# Design review: a nanobody against the tail terminator

The target is the tail terminator protein.

Target sequence: MAGLPPSVIAAQEFSPIEDLLLAALAYYLPDVKAGTLIMMAQTFPFIHLRRLDSYGVWAGDERFIDDAHMAIYAYAEDPDGDEDAGRLAEAVRASLMRARRARFGVPELGHFVGLTMTASPRRVPDWATATGPVQYADLPAGVWRYETRFDVTVRRPRQQP

Starting nanobody, numbered sequentially along the chain: EVQLVESGGGTVQPGGSLRLSCEVSGTLSSNYDMGWDRQAPGKQRELVATILSFDWKNYADSVKGRFAISRDKDKNTVYLEMNNLKPEDTAVYYCDVFFIDLSTFTFFESWGQGTQVTVSS

Modelled complex:
């Protein structure tokens, strides 16, 4: 699953944040698959975007501003899965911090105006998975997961009329 | 190991023009971005312009329409063409580069030594 074509991006109305995050990750980490869904036959390494909540639309100029609190998971499989997942999570953090500074954007989606890390990369707590890796029942043993969290704000393009 | 060398700074009168150059040497990823920051005395460093490997460009609002960033990929050189310069553009200008090493998932970010631009009447 390569990045989204521009025509598909132009048709979407409800998720510029996820799509822009995916575009930034595809730019900085092109060999690593990323998505908003984890598949039964998921390959690794993998980056999973999960929206935790969306902030209200009554702040400022809501026609052109979208925001959300995002959890971003980095997954990697053994033999070096723990190390690889941790390094991938740090690469995600570094890529997004750079994207914020550079005001990364895609004309059809908009650009980042806020990317604030709210939780630095960390291994997912282990008492639900006491032997270490994956919390989800559908993922294979020997897969490791790290989480980072961001408040994300995107300004949409003005070409909406 | 990546090295950045800025050049092209100097002193110019208001309304004048300068062209900054930044040559990058060393091993780079296939996807990298470059850009220019500036720091005026007593102020924080601020973004001026960025250019991604597929030539997507972004500018600070204060320089839009006056500055132009470009890249010569054959020479690994980025340029900043600065026109209609104002006293508030006086600063040290730093070239930078960022990329991810995909084999190790480590990142690289570096700045050059800077080149002085002075706009005075």
């Amino acid at each position: 699953m390569a990045g989204l074509p521009p025509s598909v991006i132009a048709a979407q109305e409800f998720s510029p944040i996820e799509d822009l995050l995916l575009a930034a990750l595809a730019y900085y980490l092109p060999d690593v698959k990323a998505g908003t869904l984890i598949m039964m036959a998921q390959t690794f390494p993998f980056i999973h975007l999960r929206r935790l909540d969306s902030y209200g639309v009554w702040a400022g100029d809501e026609r052109f501003i979208d925001d959300a609190h995002m959890a971003i998971y980095a997954y990697a499989e053994d033999p070096d899965g723990d190390e690889d997942a941790g390094r991938l999570a740090e690469a995600v953090r570094a890529s997004l911090m750079r994207a914020r500074r550079a005001r990364f954007g895609v004309p059809e989606l908009g650009h980042f105006v806020g990317l604030t890390m709210t939780a630095s990369p960390r291994r997912v707590p282990d008492w639900a998975t006491a032997t270490g890796p994956v919390q989800y029942a559908d993922l294979p043993a020997g897969v490791w997961r790290y989480e980072t969290r961001f408040d994300v704000t995107v300004r949409r393009p003005r070409q909406q009329p | 190991e990546v090295q950045l060398v800025e050049s092209g700074g100097g002193t110019v009168q208001p309304g004048g023009s300068l062209r900054l150059s930044c040559e990058v040497s060393g091993t780079l990823s296939s996807n990298y971005d470059m850009g220019w920051d500036r720091q005026a005395p007593g102020k924080q460093r601020e973004l001026v312009a960025t250019i991604l490997s597929f030539d997507w460009k972004n500018y600070a609002d204060s320089v839009k329409g006056r500055f132009a960033i470009s890249r010569d990929k054959d020479k690994n050189t980025v340029y900043l063409e600065m026109n209609n310069l104002k006293p508030e553009d006086t600063a040290v200008y730093y070239c930078d580069v960022f990329f991810i090493d995909l084999s190790t998932f480590t990142f690289f970010e570096s700045w050059g030594q800077g080149t002085q631009v002075t706009v005075s009447s």

All structures and binding outcomes here are computed predictions, not measurements.

## 1. Y32W/F54L/F98L/F107L

In the starting binder, Tyr32 makes a backbone hydrogen bond to target Tyr27, which binder Phe54 also touches. In CDR3, Phe98 lies against target Tyr28, Ala94, Ser95 and Arg98, and Phe107 against Ala94.

The variant's predicted engagement with the target fades sharply. No reliable complex emerges. The smaller leucines may leave gaps, but no single substitution can be blamed.

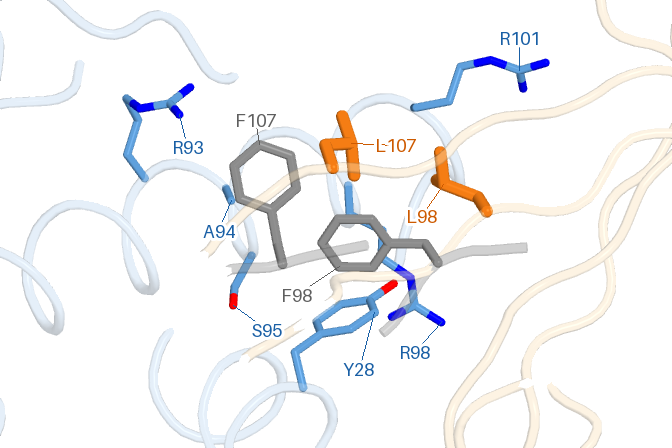
F98L and F107L near target Tyr28, Ala94 and Arg98, with old side chains gray, new ones orange and target residues blue. Dashes in these pictures mark polar contacts in a single prediction; only those that persist from model to model count as bonds in the text.

## 2. L52F

Leu52 in CDR2 rests against target Tyr27 and Phe104. Variant L52F is predicted to be affinity-enhancing and becomes the parent.

Phe52 keeps both partners and adds target Ala102, suggesting that a ring fills this aromatic patch better. Elsewhere, binder Asp61 gains a salt bridge to target Arg103, while binder Asn31 loses its packing against Tyr27 and binder Asn58 its hydrogen bond to Ala102.

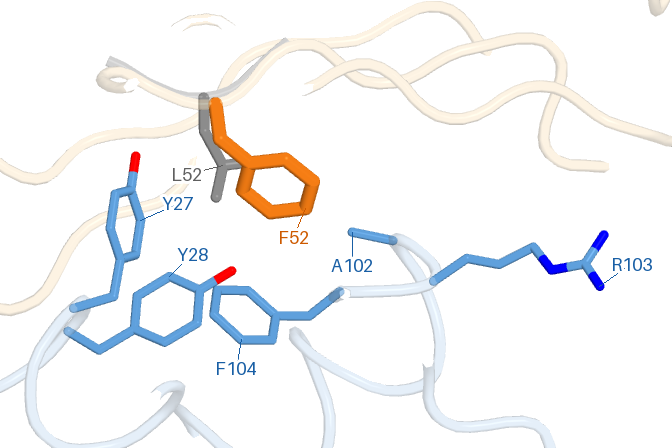
L52F among target Tyr27, Ala102 and Phe104.

## 3. I100T

Ile100 in CDR3 touches target Leu29 and Ala91. If I100T is introduced, the computed verdict for binding is severe impairment.

The variant cannot be placed with confidence. Threonine is smaller and more polar, so it probably covers this hydrophobic spot poorly.

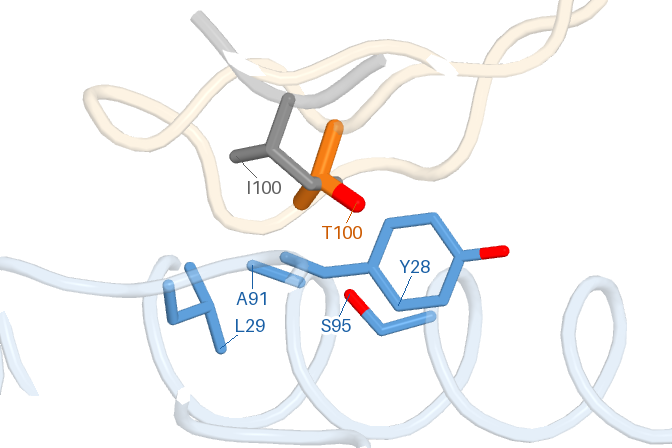
I100T overlaid on the parent's pose, near target Leu29 and Ala91.

## 4. D96Y/V97M/F98R/F105H

Within CDR3, Asp96 forms a salt bridge with target Arg98, Val97 grazes that arginine, and Phe98 lies against it and target Tyr28, Ala94 and Ser95. Binder Phe105 contacts target Leu29, Val32, Arg87 and Leu88.

Compared with the parent, the variant is predicted to reduce affinity greatly. Its contacts are uncertain. Removing an acid and adding a positive charge beside target Arg98 is a plausible cause, though neither is tested alone.

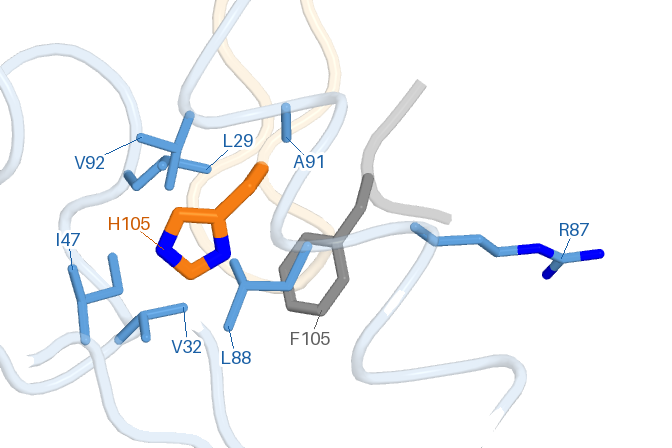
F105H overlaid on the parent's pose, near target Leu29, Val32, Arg87 and Leu88.

## 5. F98V

This substitution changes only binder Phe98, whose ring spans target Tyr28, Ala94, Ser95 and Arg98. The prediction flags a possible large affinity loss.

Val98 reaches only Arg98. Its binder neighbors adjust: Phe105 gains target Ala91 as Ile100 loses it, and Phe107 meets Arg98. These shifts apparently cannot replace the ring's broad coverage.

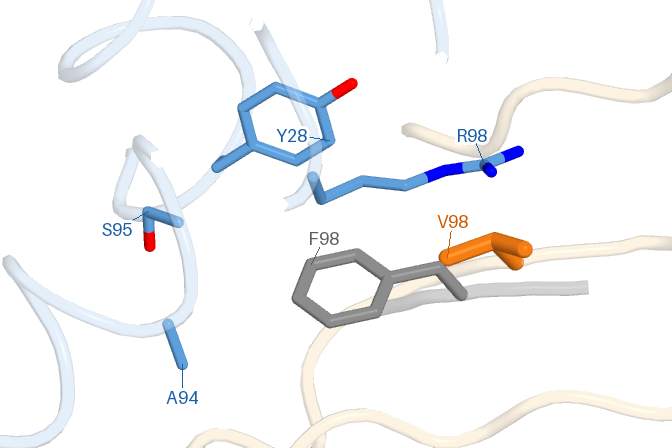
F98V beside target Tyr28, Ala94, Ser95 and Arg98.

## 6. D33L/S53P/F105L/F107Y

Asp33 in CDR1 hydrogen-bonds to target Tyr28 and pairs with Arg98, while Ser53 in CDR2 hydrogen-bonds to target Tyr27. Binder Phe105 occupies the patch around target Val32 and Leu88, and binder Phe107 covers Ala94.

The variant's modeled engagement falls steeply, leaving no dependable pose. Leucine cannot make the salt bridge, and proline lacks serine's hydroxyl and backbone NH. Lost polar contacts may therefore contribute, but their effect cannot be separated from the CDR3 changes.

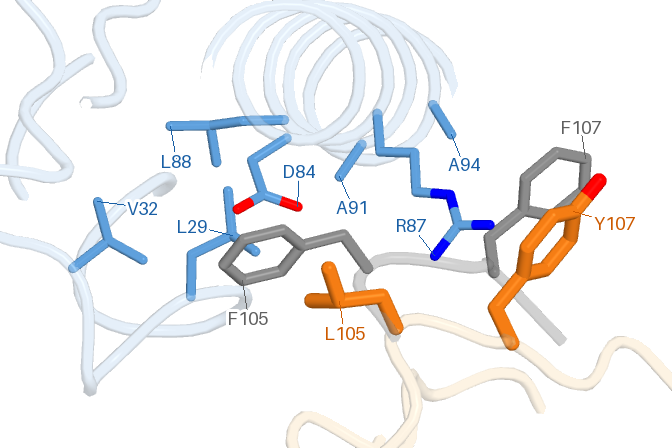
F105L and F107Y overlaid on the parent's pose, near target Val32, Leu88 and Ala94.

## 7. N31D

Asn31 in CDR1 hydrogen-bonds to the backbone of target Tyr27 and Tyr28. Variant N31D is computed to be strongly affinity-lowering.

Asp31 instead bonds through its own backbone to target Arg98. Binder Tyr32 loses its bond to Tyr27, and binder Asp61 its salt bridge to Arg103. A charged aspartate side chain cannot donate hydrogen bonds as asparagine does, which may release this part of the loop.

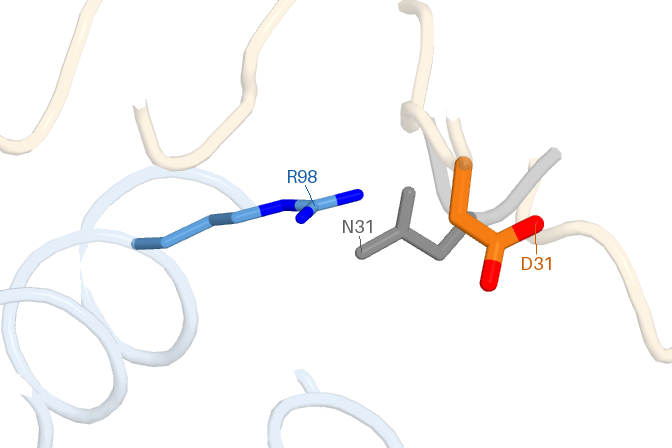
N31D near target Arg98, with the parent overlaid on the variant's pose.

## 8. F98Y

F98Y adds a hydroxyl to the binder ring that meets target Tyr28, Ala94, Ser95 and Arg98. If it is introduced, binding is expected to be badly impaired.

No trustworthy pose shows why. The site may lack room or a partner for the hydroxyl; together with F98V, this suggests a close fit to phenylalanine.

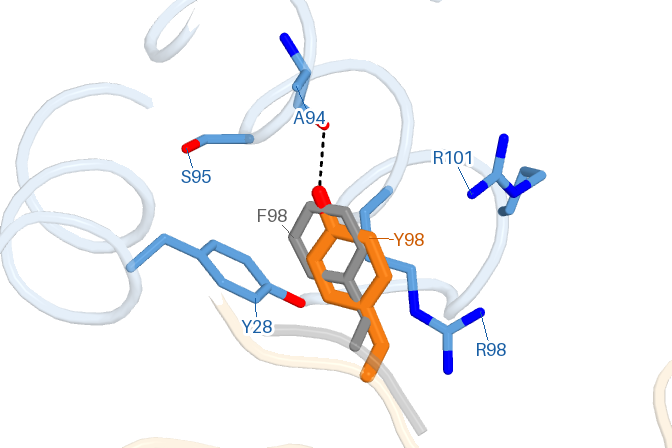
F98Y beside target Tyr28, Ala94, Ser95 and Arg98.

## 9. T50V/F52L/N58D/I100F

In CDR2, Thr50 and Asn58 hydrogen-bond to the backbone of target Ala102 and Arg103, respectively, and Phe52 touches target Tyr27, Ala102 and Phe104. Binder Ile100 meets target Leu29 and Ala91.

Relative to the parent, this set is predicted to cut affinity sharply, and its binding geometry is unresolved. It reverses the favorable L52F and removes hydrogen-bond donors, either of which could matter, as could the added bulk at position 100.

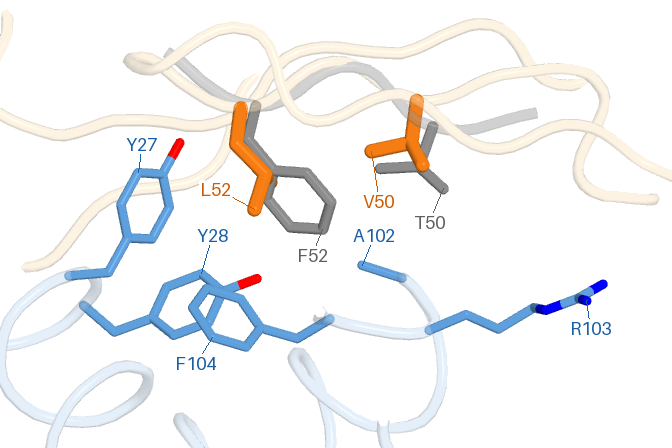
F52L and T50V near target Tyr27, Ala102 and Phe104.

## 10. F54Y/I100H/L102F/E109K

Binder Phe54 touches target Tyr27. In CDR3, Ile100 meets target Leu29 and Ala91, Leu102 meets target Leu29 and Pro30, and Glu109 forms salt bridges with target Arg98 and Arg101.

The computed flag is a possible major loss of affinity. With no reliable complex, the cause is uncertain, but a lysine facing arginines and a polar histidine on a hydrophobic spot are both suspects.

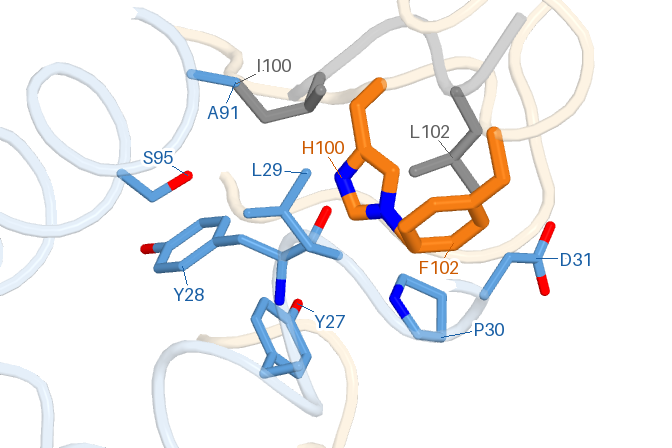
I100H and L102F overlaid on the parent's pose, near target Leu29, Pro30 and Ala91.

## 11. D33E

Binder Asp33 rests against target Tyr28, hydrogen-bonds to it and forms a salt bridge with target Arg98. The D33E variant's predicted engagement weakens greatly.

Its new contacts cannot be assigned. Glutamate keeps the charge but is longer, so this position probably depends on exact reach.

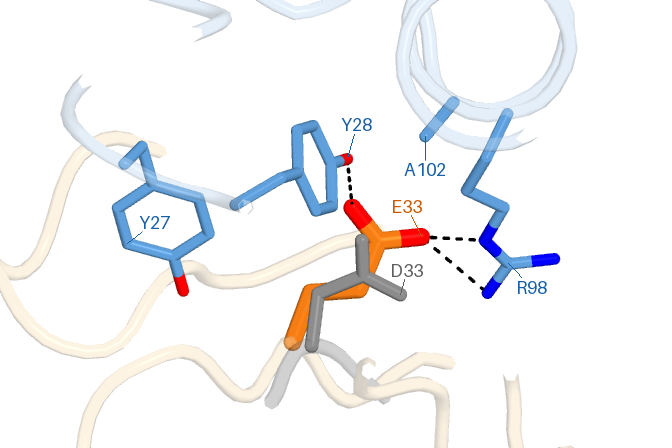
D33E near target Tyr28 and Arg98.

## 12. N31F

N31F replaces the binder amide that bonds to the backbone of target Tyr27 and Tyr28. The variant is modeled as strongly affinity-lowering.

Phe31 leans on target Pro30 but makes neither bond. As with N31D, losing a side-chain donor is the likely cost, and the new packing does not appear to repay it.

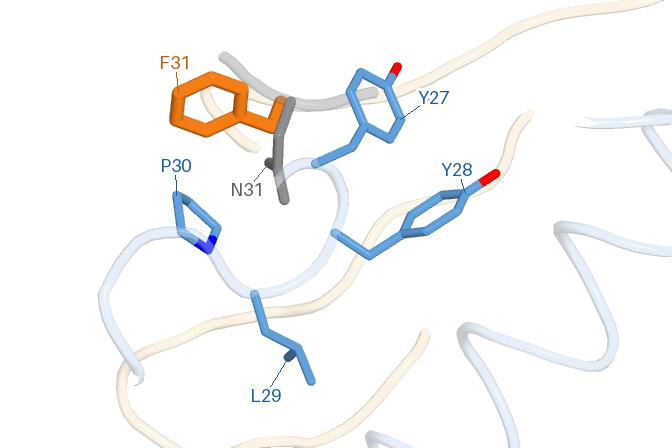
N31F beside target Tyr27, Tyr28 and Pro30.

## 13. F105W

Phe105 in CDR3 contacts target Leu29, Val32, Arg87 and Leu88. If F105W is introduced, the predicted verdict is improved binding, and it joins L52F in the parent.

Trp105 gives up Leu29, keeps the other partners and extends to target Pro45 and Asp84. The larger ring probably buries more of this partly hydrophobic surface.

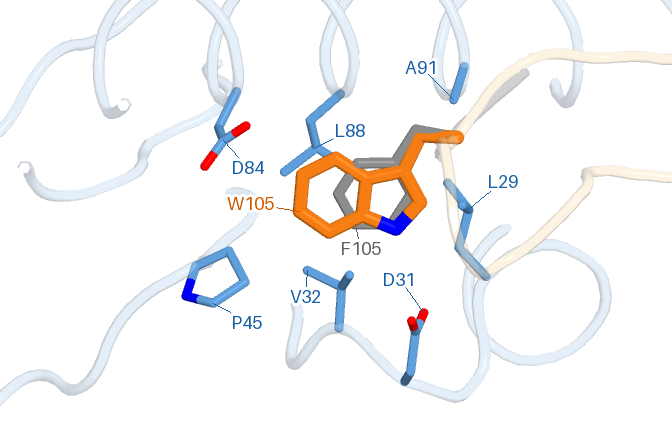
F105W among target Val32, Pro45, Asp84 and Leu88.

## 14. S29P/Y32H/N58T/W105Y

In CDR1, Ser29 has no stable target contact, and Tyr32 bonds through its backbone to target Tyr27. Binder Asn58 bonds to the backbone of target Arg103, while binder Trp105 covers target Val32, Pro45, Asp84, Arg87 and Leu88.

Compared with the parent, the variant is predicted to enhance affinity, and all four substitutions carry forward.

Binder Pro29 still has no stable contact, and His32 keeps the backbone bond. Thr58 bonds to the backbone of target Ala102 and rests against Arg103, while Tyr105 returns to the partners Phe105 had. Binder Asn31 gains packing and a hydrogen bond with target Tyr28, binder Asp33 adds packing against Arg98, and framework Arg45 no longer sits close to the like-charged target Arg101. The benefit may come from these distributed adjustments; no one substitution can be credited.

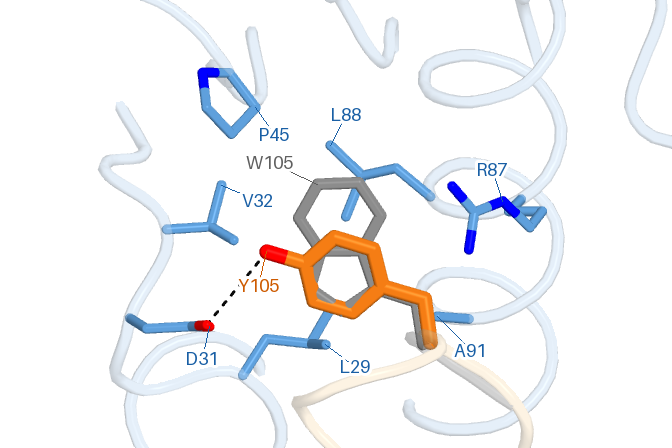
W105Y among target Leu29, Val32, Arg87 and Leu88.

## 15. M34L

Met34 in CDR1 only brushes target Arg98. The prediction flags M34L as possibly neutral for affinity, and the parent keeps methionine.

Leu34 makes no persistent target contact, consistent with a conservative swap at a position that contributes little directly.

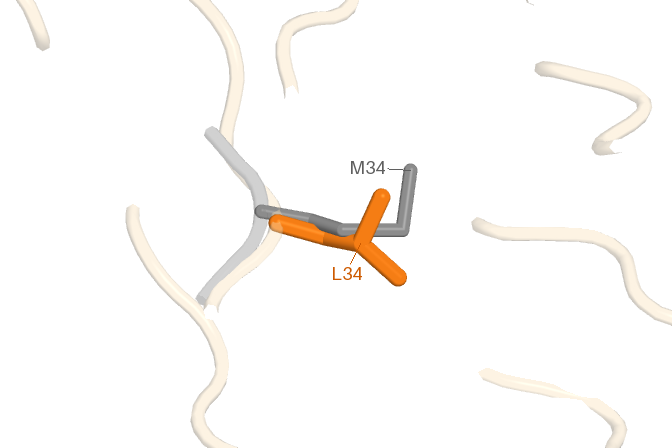
M34L, with no target residue near enough to be drawn.

## The resulting design

The best design is variant 14, carrying S29P/Y32H/L52F/N58T/F105Y relative to the start. It is predicted to bind far better than the starting nanobody, with a confidently modeled interface.

Final sequence: EVQLVESGGGTVQPGGSLRLSCEVSGTLPSNHDMGWDRQAPGKQRELVATIFSFDWKTYADSVKGRFAISRDKDKNTVYLEMNNLKPEDTAVYYCDVFFIDLSTYTFFESWGQGTQVTVSS

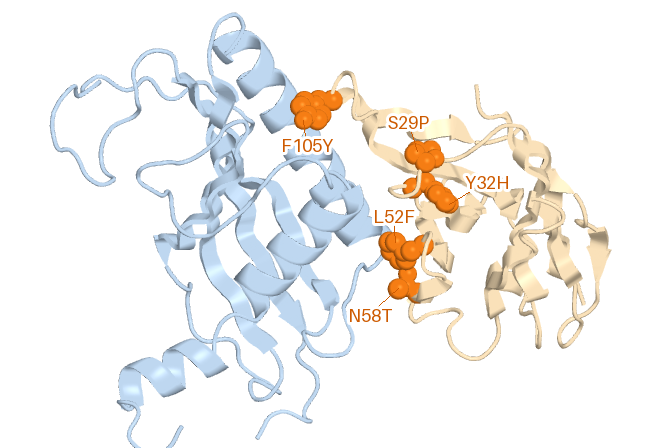
The final complex, with the target pale blue, the binder pale orange and side chains that differ from the start as orange spheres.

## What this target wants from a binder

The predictions favor a hydrophobic CDR3 face across target Tyr28, Leu29 and the helix bearing Leu88 and Ala94. Binder Phe98 and Ile100 appear central, flanked by Leu102 and Phe107. Binder position 105 suits a large aromatic: tryptophan helps alone, and tyrosine features in the best combination. At binder position 52, phenylalanine is favored over leucine against target Tyr27 and Phe104.

They also favor precise polar contacts: binder Asn31 bonding to the target backbone, and Asp33 linking target Tyr28 and Arg98. Binder Ser53 bonds to target Tyr27, and binder Asp37, Asp96 and Glu109 complement the positive patch at target Arg98 and Arg101, although none of these is tested alone. Binder positions 29, 32, 34 and 58 accept some change.

The substitutions most clearly disfavored in the predictions are N31D, N31F, D33E, F98V, F98Y and I100T, several of which look conservative. Positive charges facing the target's arginines are probably also best avoided, though that evidence comes only from combined substitutions.